Biochemist: Which surface of the target does the binder cover?

Structural biologist: A helical face of a hemerythrin-like domain-containing protein from the Parcubacteria group, where hydrophobic side chains lie among charged ones. The structures and outcomes we discuss come from a prediction model, so real binding may differ.

Biochemist: The target sequence is MVTDFIKTLEREHNVIRDIFDAIDTTNNLENRKNLIQKLQEVLVPHLEREDTKLYPTLIKSSDEEVRRMANLFHLTMKSYAENFALVINRILAINGEDVPSDIALDYNRIRDRIKDRMAIEEVTIFPAYEKAI

The starting design, a 63-residue minibinder with two helices, is NKSALFAILFYVFVQLERLLDALYEKEEEDDEDDEEEGEELEREVENYQHLVRRLIEILRRLQ

Co-folded model of the target and the binder:
């Protein structure tokens, strides 16, 4: 049985993916900026929940592989958040109609890293949390 | 078995993170000789990304 905590994290992952998809399909910069702001409103509290409850629980797991993965994700979370913040601030500062290609490349890379991290959490970390409690 | 796949996914993901860091450092350097190394790093990153995603898919099926 999946706990309410993991159900919440999974719902947030789905919302985050949906927002990324919406950003990917809009050509209007103003709408893209609005979607990015919505993304921050979901992503920041989501990362805080993982940092304060999910990963502190799992770094004490009896399973060595779970501890290793959780420790890596816990230690790198700040780097992901900082990279994301830098990229979106560059987008929010654009005064023209188009996103320059270098900024678009940086955005695509952090988007994919976040998506891959979420998918790994769903198949490894979240099931491990359910077993640990 | 799931334990072996989890260990492999962890290893591959660690390697991918290291390659991405190396790629970003090369792109910040203003050195023309790095263009070929950058292309090789990009190819390696892409290969590892595909492998990570395939391992995720396998693990999803084993749930």
């Amino acid at each position: 049985m999946v706990t309410d905590f993991i159900k919440t994290l999974e719902r947030e992952h789905n919302v985050i993916r949906d927002i990324f998809d919406a950003i990917d399909t809009t050509n209007n910069l103003e709408n893209r900026k609005n979607l990015i702001q919505k993304l921050q409103e979901v992503l920041v509290p989501h990362l805080e929940r993982e940092d304060t409850k999910l990963y502190p629980t799992l770094i004490k797991s009896s399973d060595e592989e779970v501890r290793r993965m959780a420790n890596l994700f816990h230690l790198t979370m700040k780097s992901y958040a900082e990279n994301f913040a830098l990229v979106i601030n560059r987008i929010l500062a654009i005064n023209g109609e188009d996103v320059p290609s270098d900024i678009a490349l940086d955005y695509n890379r952090i988007r994919d890293r976040i998506k891959d991290r979420m998918a790994i959490e769903e198949v490894t970390i979240f099931p491990a949390y359910e077993k640990a409690i | 078995n799931k334990s072996a796949l989890f260990a492999i996914l962890f290893y591959v993901f660690v390697q991918l993170e290291r390659l991405l860091d190396a790629l970003y450092e090369k792109e910040e350097e203003d050195d023309e000789d790095d263009e070929e190394e950058g292309e090789e790093l990009e190819r390696e990153v892409e290969n590892y990304q595909h492998l990570v995603r395939r391992l995720i898919e396998i693990l999803r099926r084993l749930q």

The first trial is p.Ala7Asn+p.Glu27Trp. What do those binder residues do?

Structural biologist: Both sit in helix 1, Ala7 against target Glu65 and Glu27 in a salt bridge with target Arg109. Predicted affinity falls. Asn7 only grazes Glu65, while Trp27 rests on target Leu105 and Arg109, perhaps a poor exchange for a charge pair.

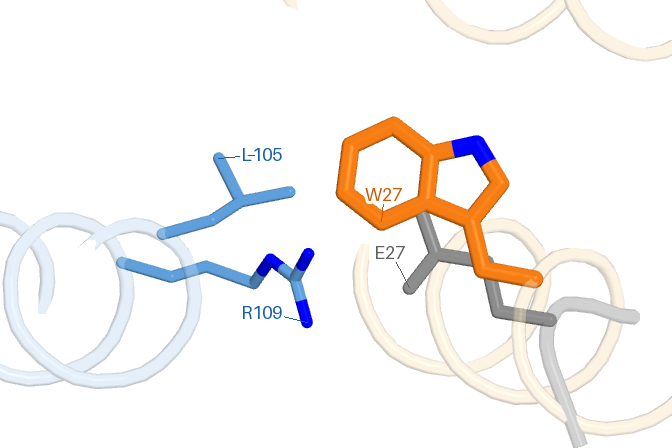
The p.Glu27Trp site with target Leu105 and Arg109, showing the old side chain in gray, the new in orange and target residues in blue. Only one of the repeated predictions is pictured each time, with dashes for its possible hydrogen bonds; the text goes by what most predictions agree on, which may be fewer bonds.

Biochemist: What about p.Tyr24Leu+p.Arg60Pro?

Structural biologist: Tyr24 lies against target Arg109; Arg60, in helix 2, pairs with target Glu122 and touches Val123. The variant underperforms in silico. Leu24 just brushes target Asn83, and Pro60 keeps only the Val123 contact, which binder Leu59 loses. Proline removes the charge and may distort the helix.

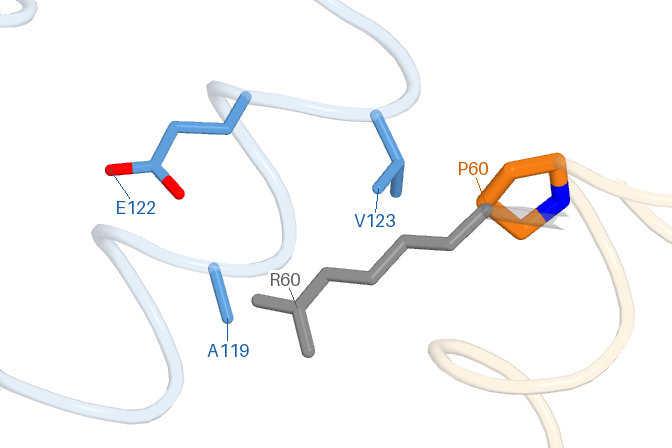
The p.Arg60Pro site with target Ala119, Glu122 and Val123.

Biochemist: And p.Leu9Phe+p.Glu42Gln?

Structural biologist: Leu9 in helix 1 meets target Ile120, while Glu42 in helix 2 has no stable partner. Predicted affinity is far lower. Phe9 reaches target Ile120 and Thr124, and Gln42 hydrogen-bonds to target Arg109. Those gains don't explain the drop, though the ring may crowd the interface.

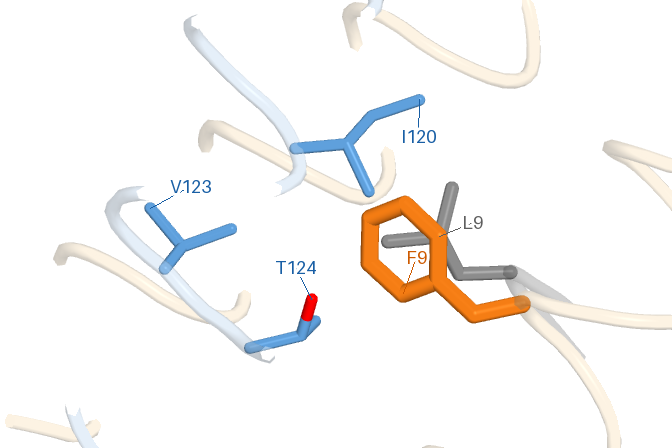
The p.Leu9Phe site with target Ile120, Val123 and Thr124.

Biochemist: How does p.Glu17Asp+p.Leu23Phe fare?

Structural biologist: In helix 1, Glu17 leans on and hydrogen-bonds to target Tyr80 and pairs with Arg113; Leu23 skims target Arg109. The predicted effect is negative. Asp17 keeps those interactions and adds a backbone hydrogen bond with Arg113, while Phe23 loses touch. The shorter acid may strain the fit, but either mutation could be responsible.

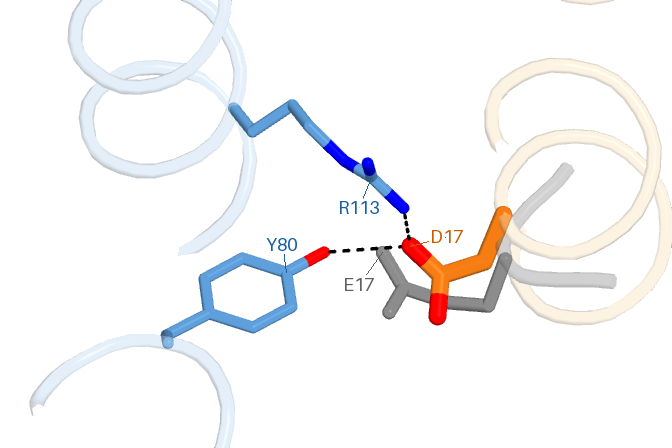
The p.Glu17Asp site with target Tyr80 and Arg113.

Biochemist: What happens with p.Asp31Gly+p.Arg54Val?

Structural biologist: Neither Asp31, in the loop, nor Arg54, in helix 2, has a lasting target contact. Predicted affinity is essentially unchanged. The replacements also stay clear, which probably explains the tolerance. The starting design remains the baseline.

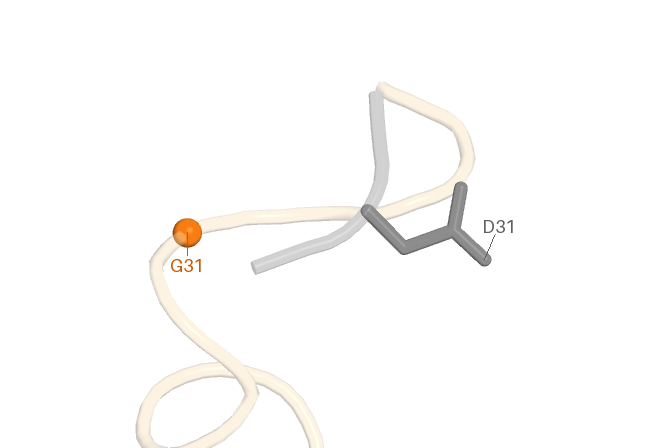
The p.Asp31Gly site, with the old binder laid onto the new pose and no target residue close enough to draw.

Biochemist: And p.Ser3Lys+p.Lys26Val?

Structural biologist: Both original residues are in helix 1, without stable target partners. Predicted affinity rises, and this becomes the baseline. Lys3 and Val26 make no persistent contact here either, although binder Val52 now meets target Ile120. The benefit may be indirect, and neither mutation can be credited alone.

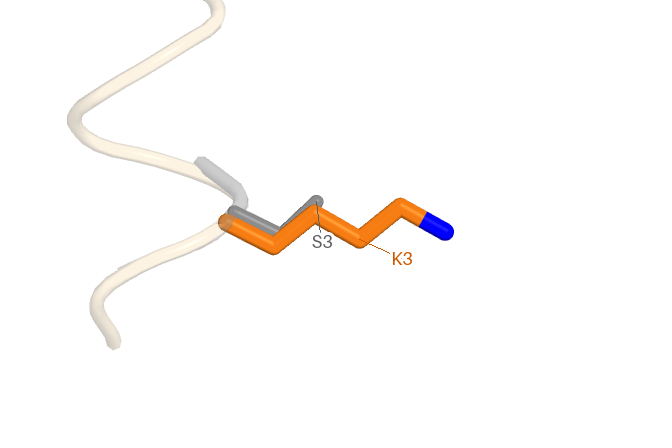
The p.Ser3Lys site, with no target residue near enough to draw.

Biochemist: What does p.Ala7Val+p.Arg53Val do?

Structural biologist: Ala7 now only grazes target Glu65, and Arg53 in helix 2 forms a salt bridge with target Asp116. Predicted affinity falls sharply. Val7 sits against Glu65, but Val53 reaches nothing. Salt bridges shift elsewhere, and binder Phe13 loses target Leu72. Leaving Asp116 without its arginine is a plausible cause.

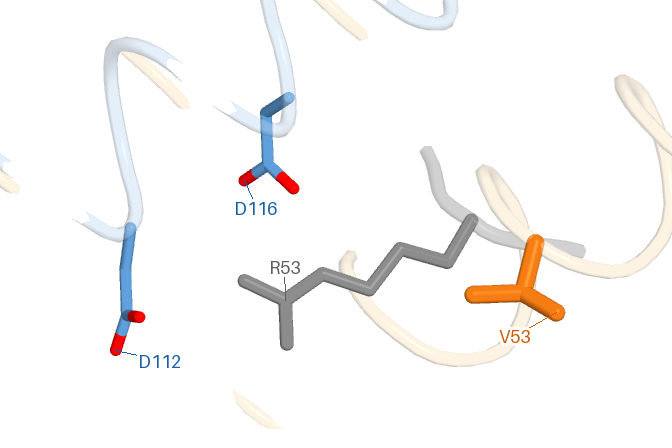
The p.Arg53Val site with target Asp112 and Asp116.

Biochemist: What about p.Phe10Glu alone?

Structural biologist: Phe10 in helix 1 covers target Arg68, Met69 and Leu72. The predicted effect is neutral, so the baseline stands. Glu10 still touches Arg68 and Met69 and forms a salt bridge with Arg68, while binder Val14 picks up Leu72. Together these seem to compensate for the ring.

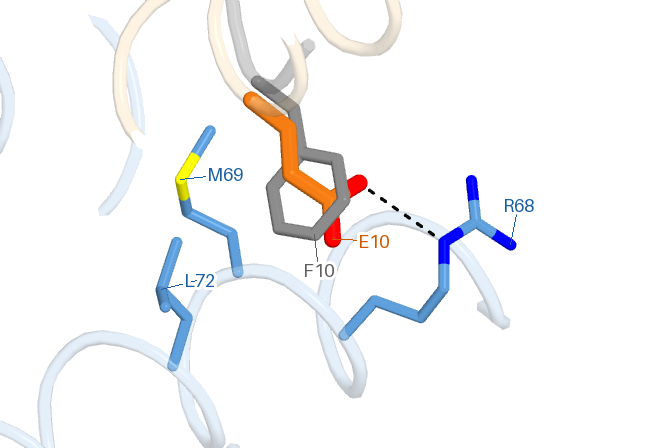
The p.Phe10Glu site with target Arg68, Met69 and Leu72.

Biochemist: And p.Glu27Leu+p.Arg53His?

Structural biologist: The original residues form salt bridges with target Arg109 and Asp116, respectively. Predicted affinity is lower. Leu27 scarcely reaches Arg109, which also loses the bridge binder Glu42 makes in this baseline, and His53 offers Asp116 only a hydrogen bond. Histidine is shorter and mostly uncharged, so it probably replaces arginine poorly.

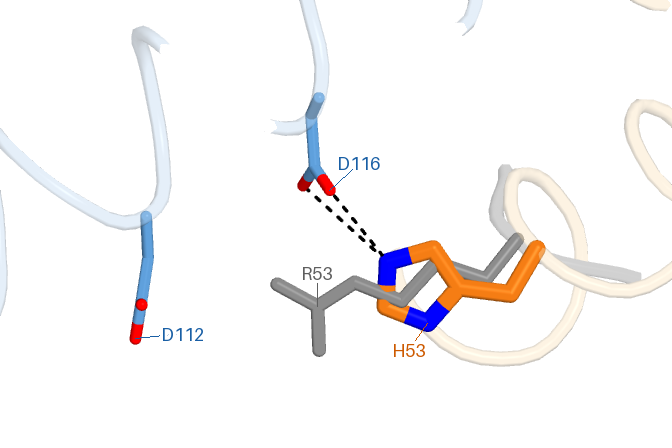
The p.Arg53His site with target Asp112 and Asp116.

Biochemist: How about p.Val52Ser+p.Leu59Val?

Structural biologist: In helix 2, Val52 rests on target Ile120 and Leu59 on target Val123. This pair underperforms in silico. Polar Ser52 hardly meets Ile120, while the shorter Val59 retains Val123. Less of this hydrophobic patch is probably buried.

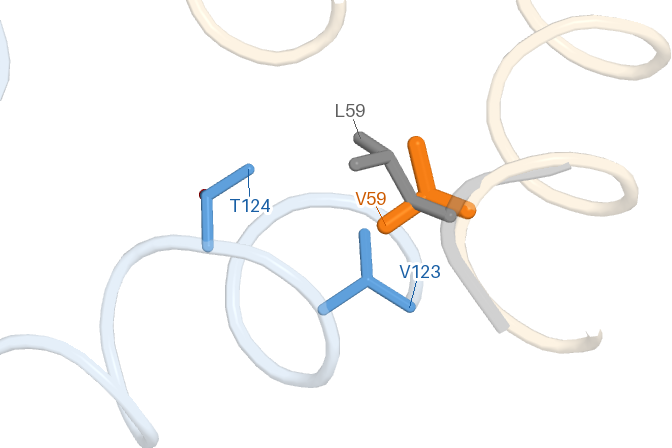
The p.Leu59Val site with target Val123 and Thr124.

Biochemist: What does p.Ile56Val change?

Structural biologist: Ile56 in helix 2 sits against target Ala119, Ile120 and Val123. Predicted affinity is higher, and the mutation joins the baseline. Val56 keeps the same partners with one carbon fewer, which may let the helix settle more comfortably.

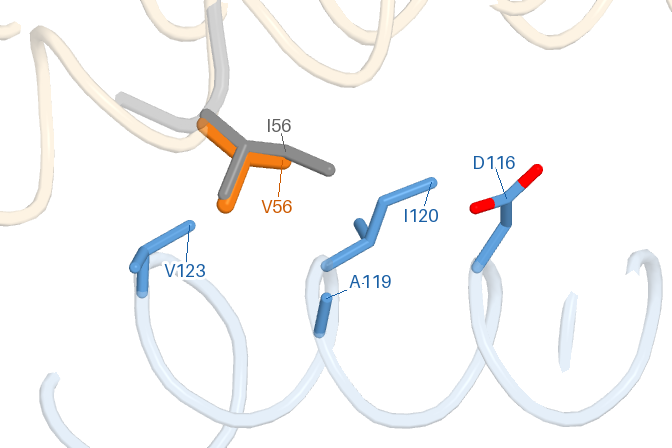
The p.Ile56Val site with target Asp116, Ala119, Ile120 and Val123.

Biochemist: And p.Phe6Trp?

Structural biologist: Phe6, early in helix 1, now contacts target Glu65, Val66, Met69 and Thr124. Predicted affinity holds about level. Trp6 meets the same residues, so there appears to be room for a larger ring but no reward.

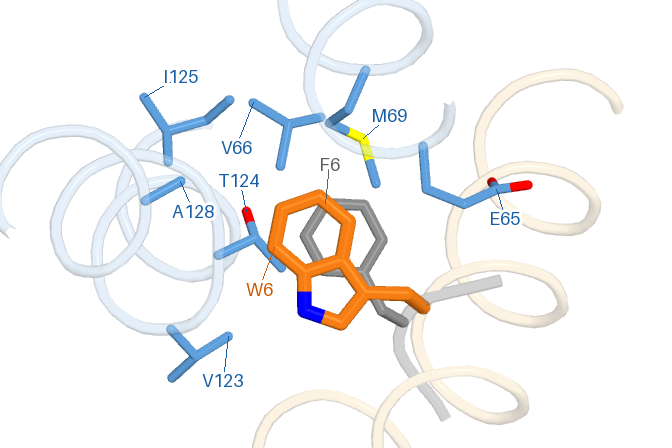
The p.Phe6Trp site with target residues including Glu65, Val66, Met69 and Thr124.

Biochemist: What comes of p.Arg53Asp+p.Arg60Tyr?

Structural biologist: These arginines pair with target Asp116 and Glu122, and Arg60 also touches target Val123. The predicted effect is strongly negative. Asp53 puts a negative charge beside Asp116, and Tyr60 keeps only Val123. Repulsion and the lost bridges likely outweigh gains elsewhere, such as a hydrogen bond from binder Gln49 to Asp116.

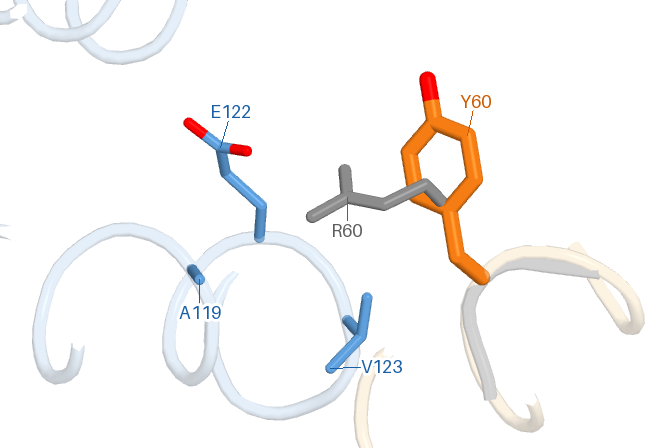
The p.Arg60Tyr site with target Ala119, Glu122 and Val123.

Biochemist: And p.Lys3Arg+p.Phe13Trp?

Structural biologist: In this baseline Lys3 pairs with target Asp63, and Phe13 in helix 1 lies against target Leu72, Phe73 and Ile120. Predicted affinity stays about the same. Both replacements keep those partners, presumably because charge and aromatic character are conserved, though binder Phe6 slips off target Glu65 and Val66.

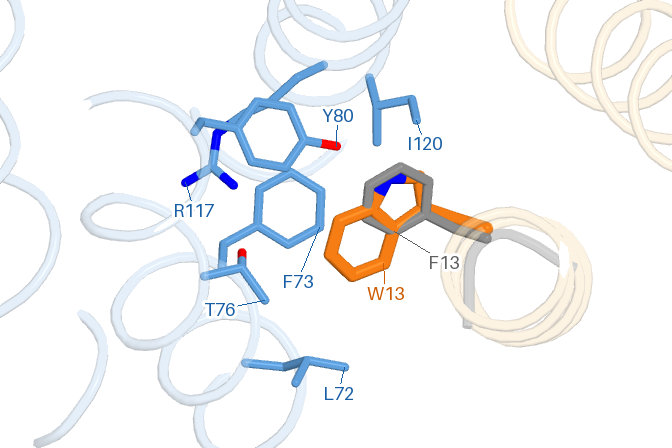
The p.Phe13Trp site with target residues including Leu72, Phe73 and Ile120.

Biochemist: How does p.Phe6Met+p.Tyr24Met compare?

Structural biologist: Phe6 spans target Glu65, Val66, Met69 and Thr124, and Tyr24 leans on target Arg109. In silico, the variant matches the baseline. Met6 keeps only Thr124, Met24 brushes target Asn83, Arg109 and Arg113, and binder Leu20 gains Arg109. Neither ring seems essential.

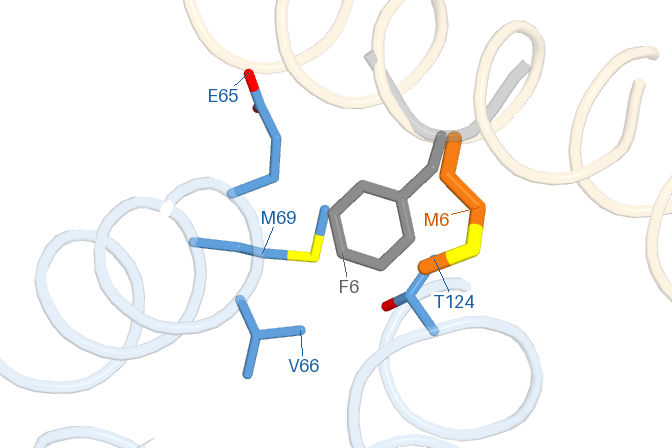
The p.Phe6Met site with target Glu65, Val66, Met69 and Thr124.

Biochemist: What about p.Tyr48Trp+p.Gln49Arg?

Structural biologist: In helix 2, Tyr48 has no regular target partner, and Gln49 lightly touches target Asp112 and Asp116. Predicted affinity falls. Trp48 stays clear, and Arg49 bridges both aspartates, but binder Arg53 loses Asp116. The new arginine may be displacing a better-placed one.

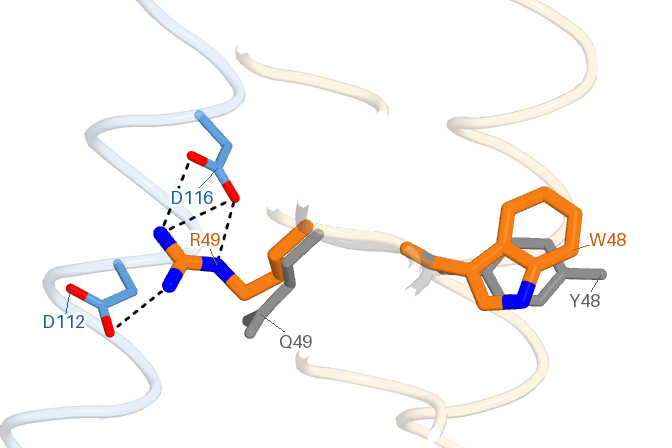
The p.Tyr48Trp+p.Gln49Arg sites with target Asp112 and Asp116.

Biochemist: And p.Phe10Glu+p.Val12Ala?

Structural biologist: Phe10 still covers target Arg68, Met69 and Leu72, while nearby Val12 has no lasting target contact. Predicted affinity is little changed, so neither mutation is kept. Glu10 again pairs with Arg68 and touches Met69, binder Val14 takes Leu72, and binder Phe6 loses target Val66. Ala12 stays off the target, apparently adding nothing.

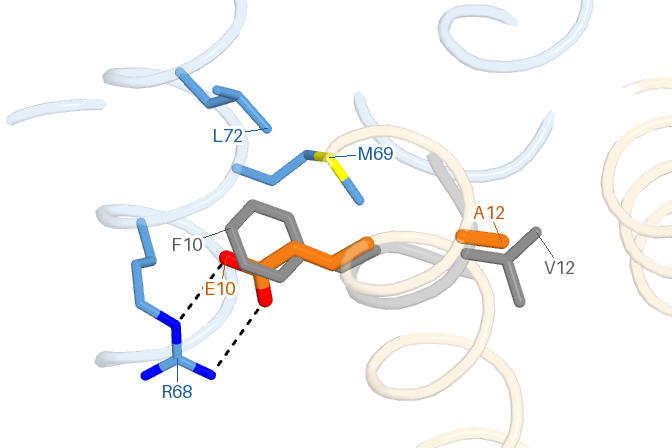
The p.Phe10Glu+p.Val12Ala sites with target Arg68, Met69 and Leu72.

Biochemist: What happens with p.Phe10Glu+p.Leu20Tyr?

Structural biologist: Phe10 has those same partners, and Leu20 in helix 1 rests on target Arg113. The variant outperforms the baseline in silico and replaces it. Glu10 pairs with target Arg68 and touches Met69, binder Val14 meets target Leu72, and Tyr20 lies against Arg113. Since p.Phe10Glu alone is neutral on an earlier baseline, tyrosine may supply the gain, perhaps by laying its ring against the arginine's charged group. However, p.Leu20Tyr is never tried alone.

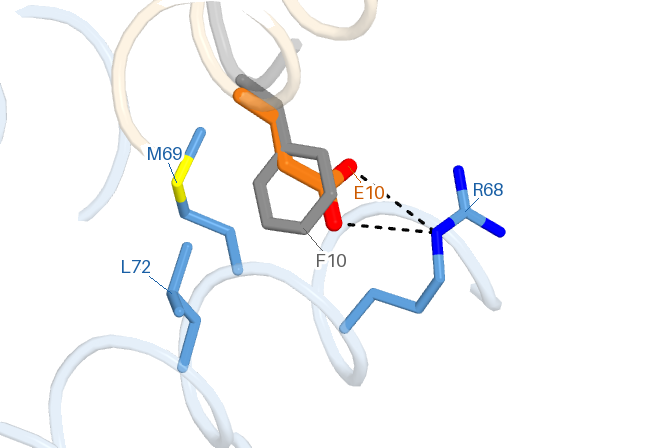
The p.Phe10Glu site with target Arg68, Met69 and Leu72.

Biochemist: Which design is best overall?

Structural biologist: That one, carrying p.Ser3Lys+p.Phe10Glu+p.Leu20Tyr+p.Lys26Val+p.Ile56Val. Its predicted affinity is far higher than the starting design's, and its interface is modelled with confidence. Its sequence is NKKALFAILEYVFVQLERLYDALYEVEEEDDEDDEEEGEELEREVENYQHLVRRLVEILRRLQ

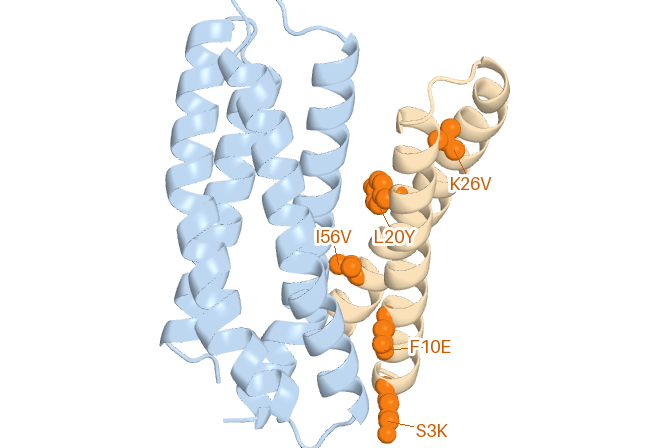
The whole final complex, with the target in pale blue, the binder in pale orange and side chains that differ from the start as orange spheres.

Biochemist: So what does this target want from a binder?

Structural biologist: The predictions favor a closely fitted hydrophobic center. Binder Leu9, Val52, Val56 and Leu59 cover the patch around target Ile120 and Val123, with valine preferred to isoleucine at 56. An aromatic at binder position 13 suits target Leu72 and Phe73, while position 6 accepts phenylalanine, tryptophan or methionine.

Around that center, they favor complementary charges: binder Arg53 and Arg60 for target Asp116 and Glu122, binder Glu27 for target Arg109, and binder Glu17 for target Tyr80 and Arg113. Binder Tyr20 appears to suit Arg113 too, and position 10 takes phenylalanine or glutamate beside target Arg68.

The predictions argue against removing the bridges at binder positions 27, 53 and 60, placing an acid or a competing arginine beside target Asp116, putting proline in helix 2, or trimming both Val52 and Leu59. A ring at binder position 9 is also suspect. Most of these warnings come from paired mutations, so the blame on any single residue remains an inference.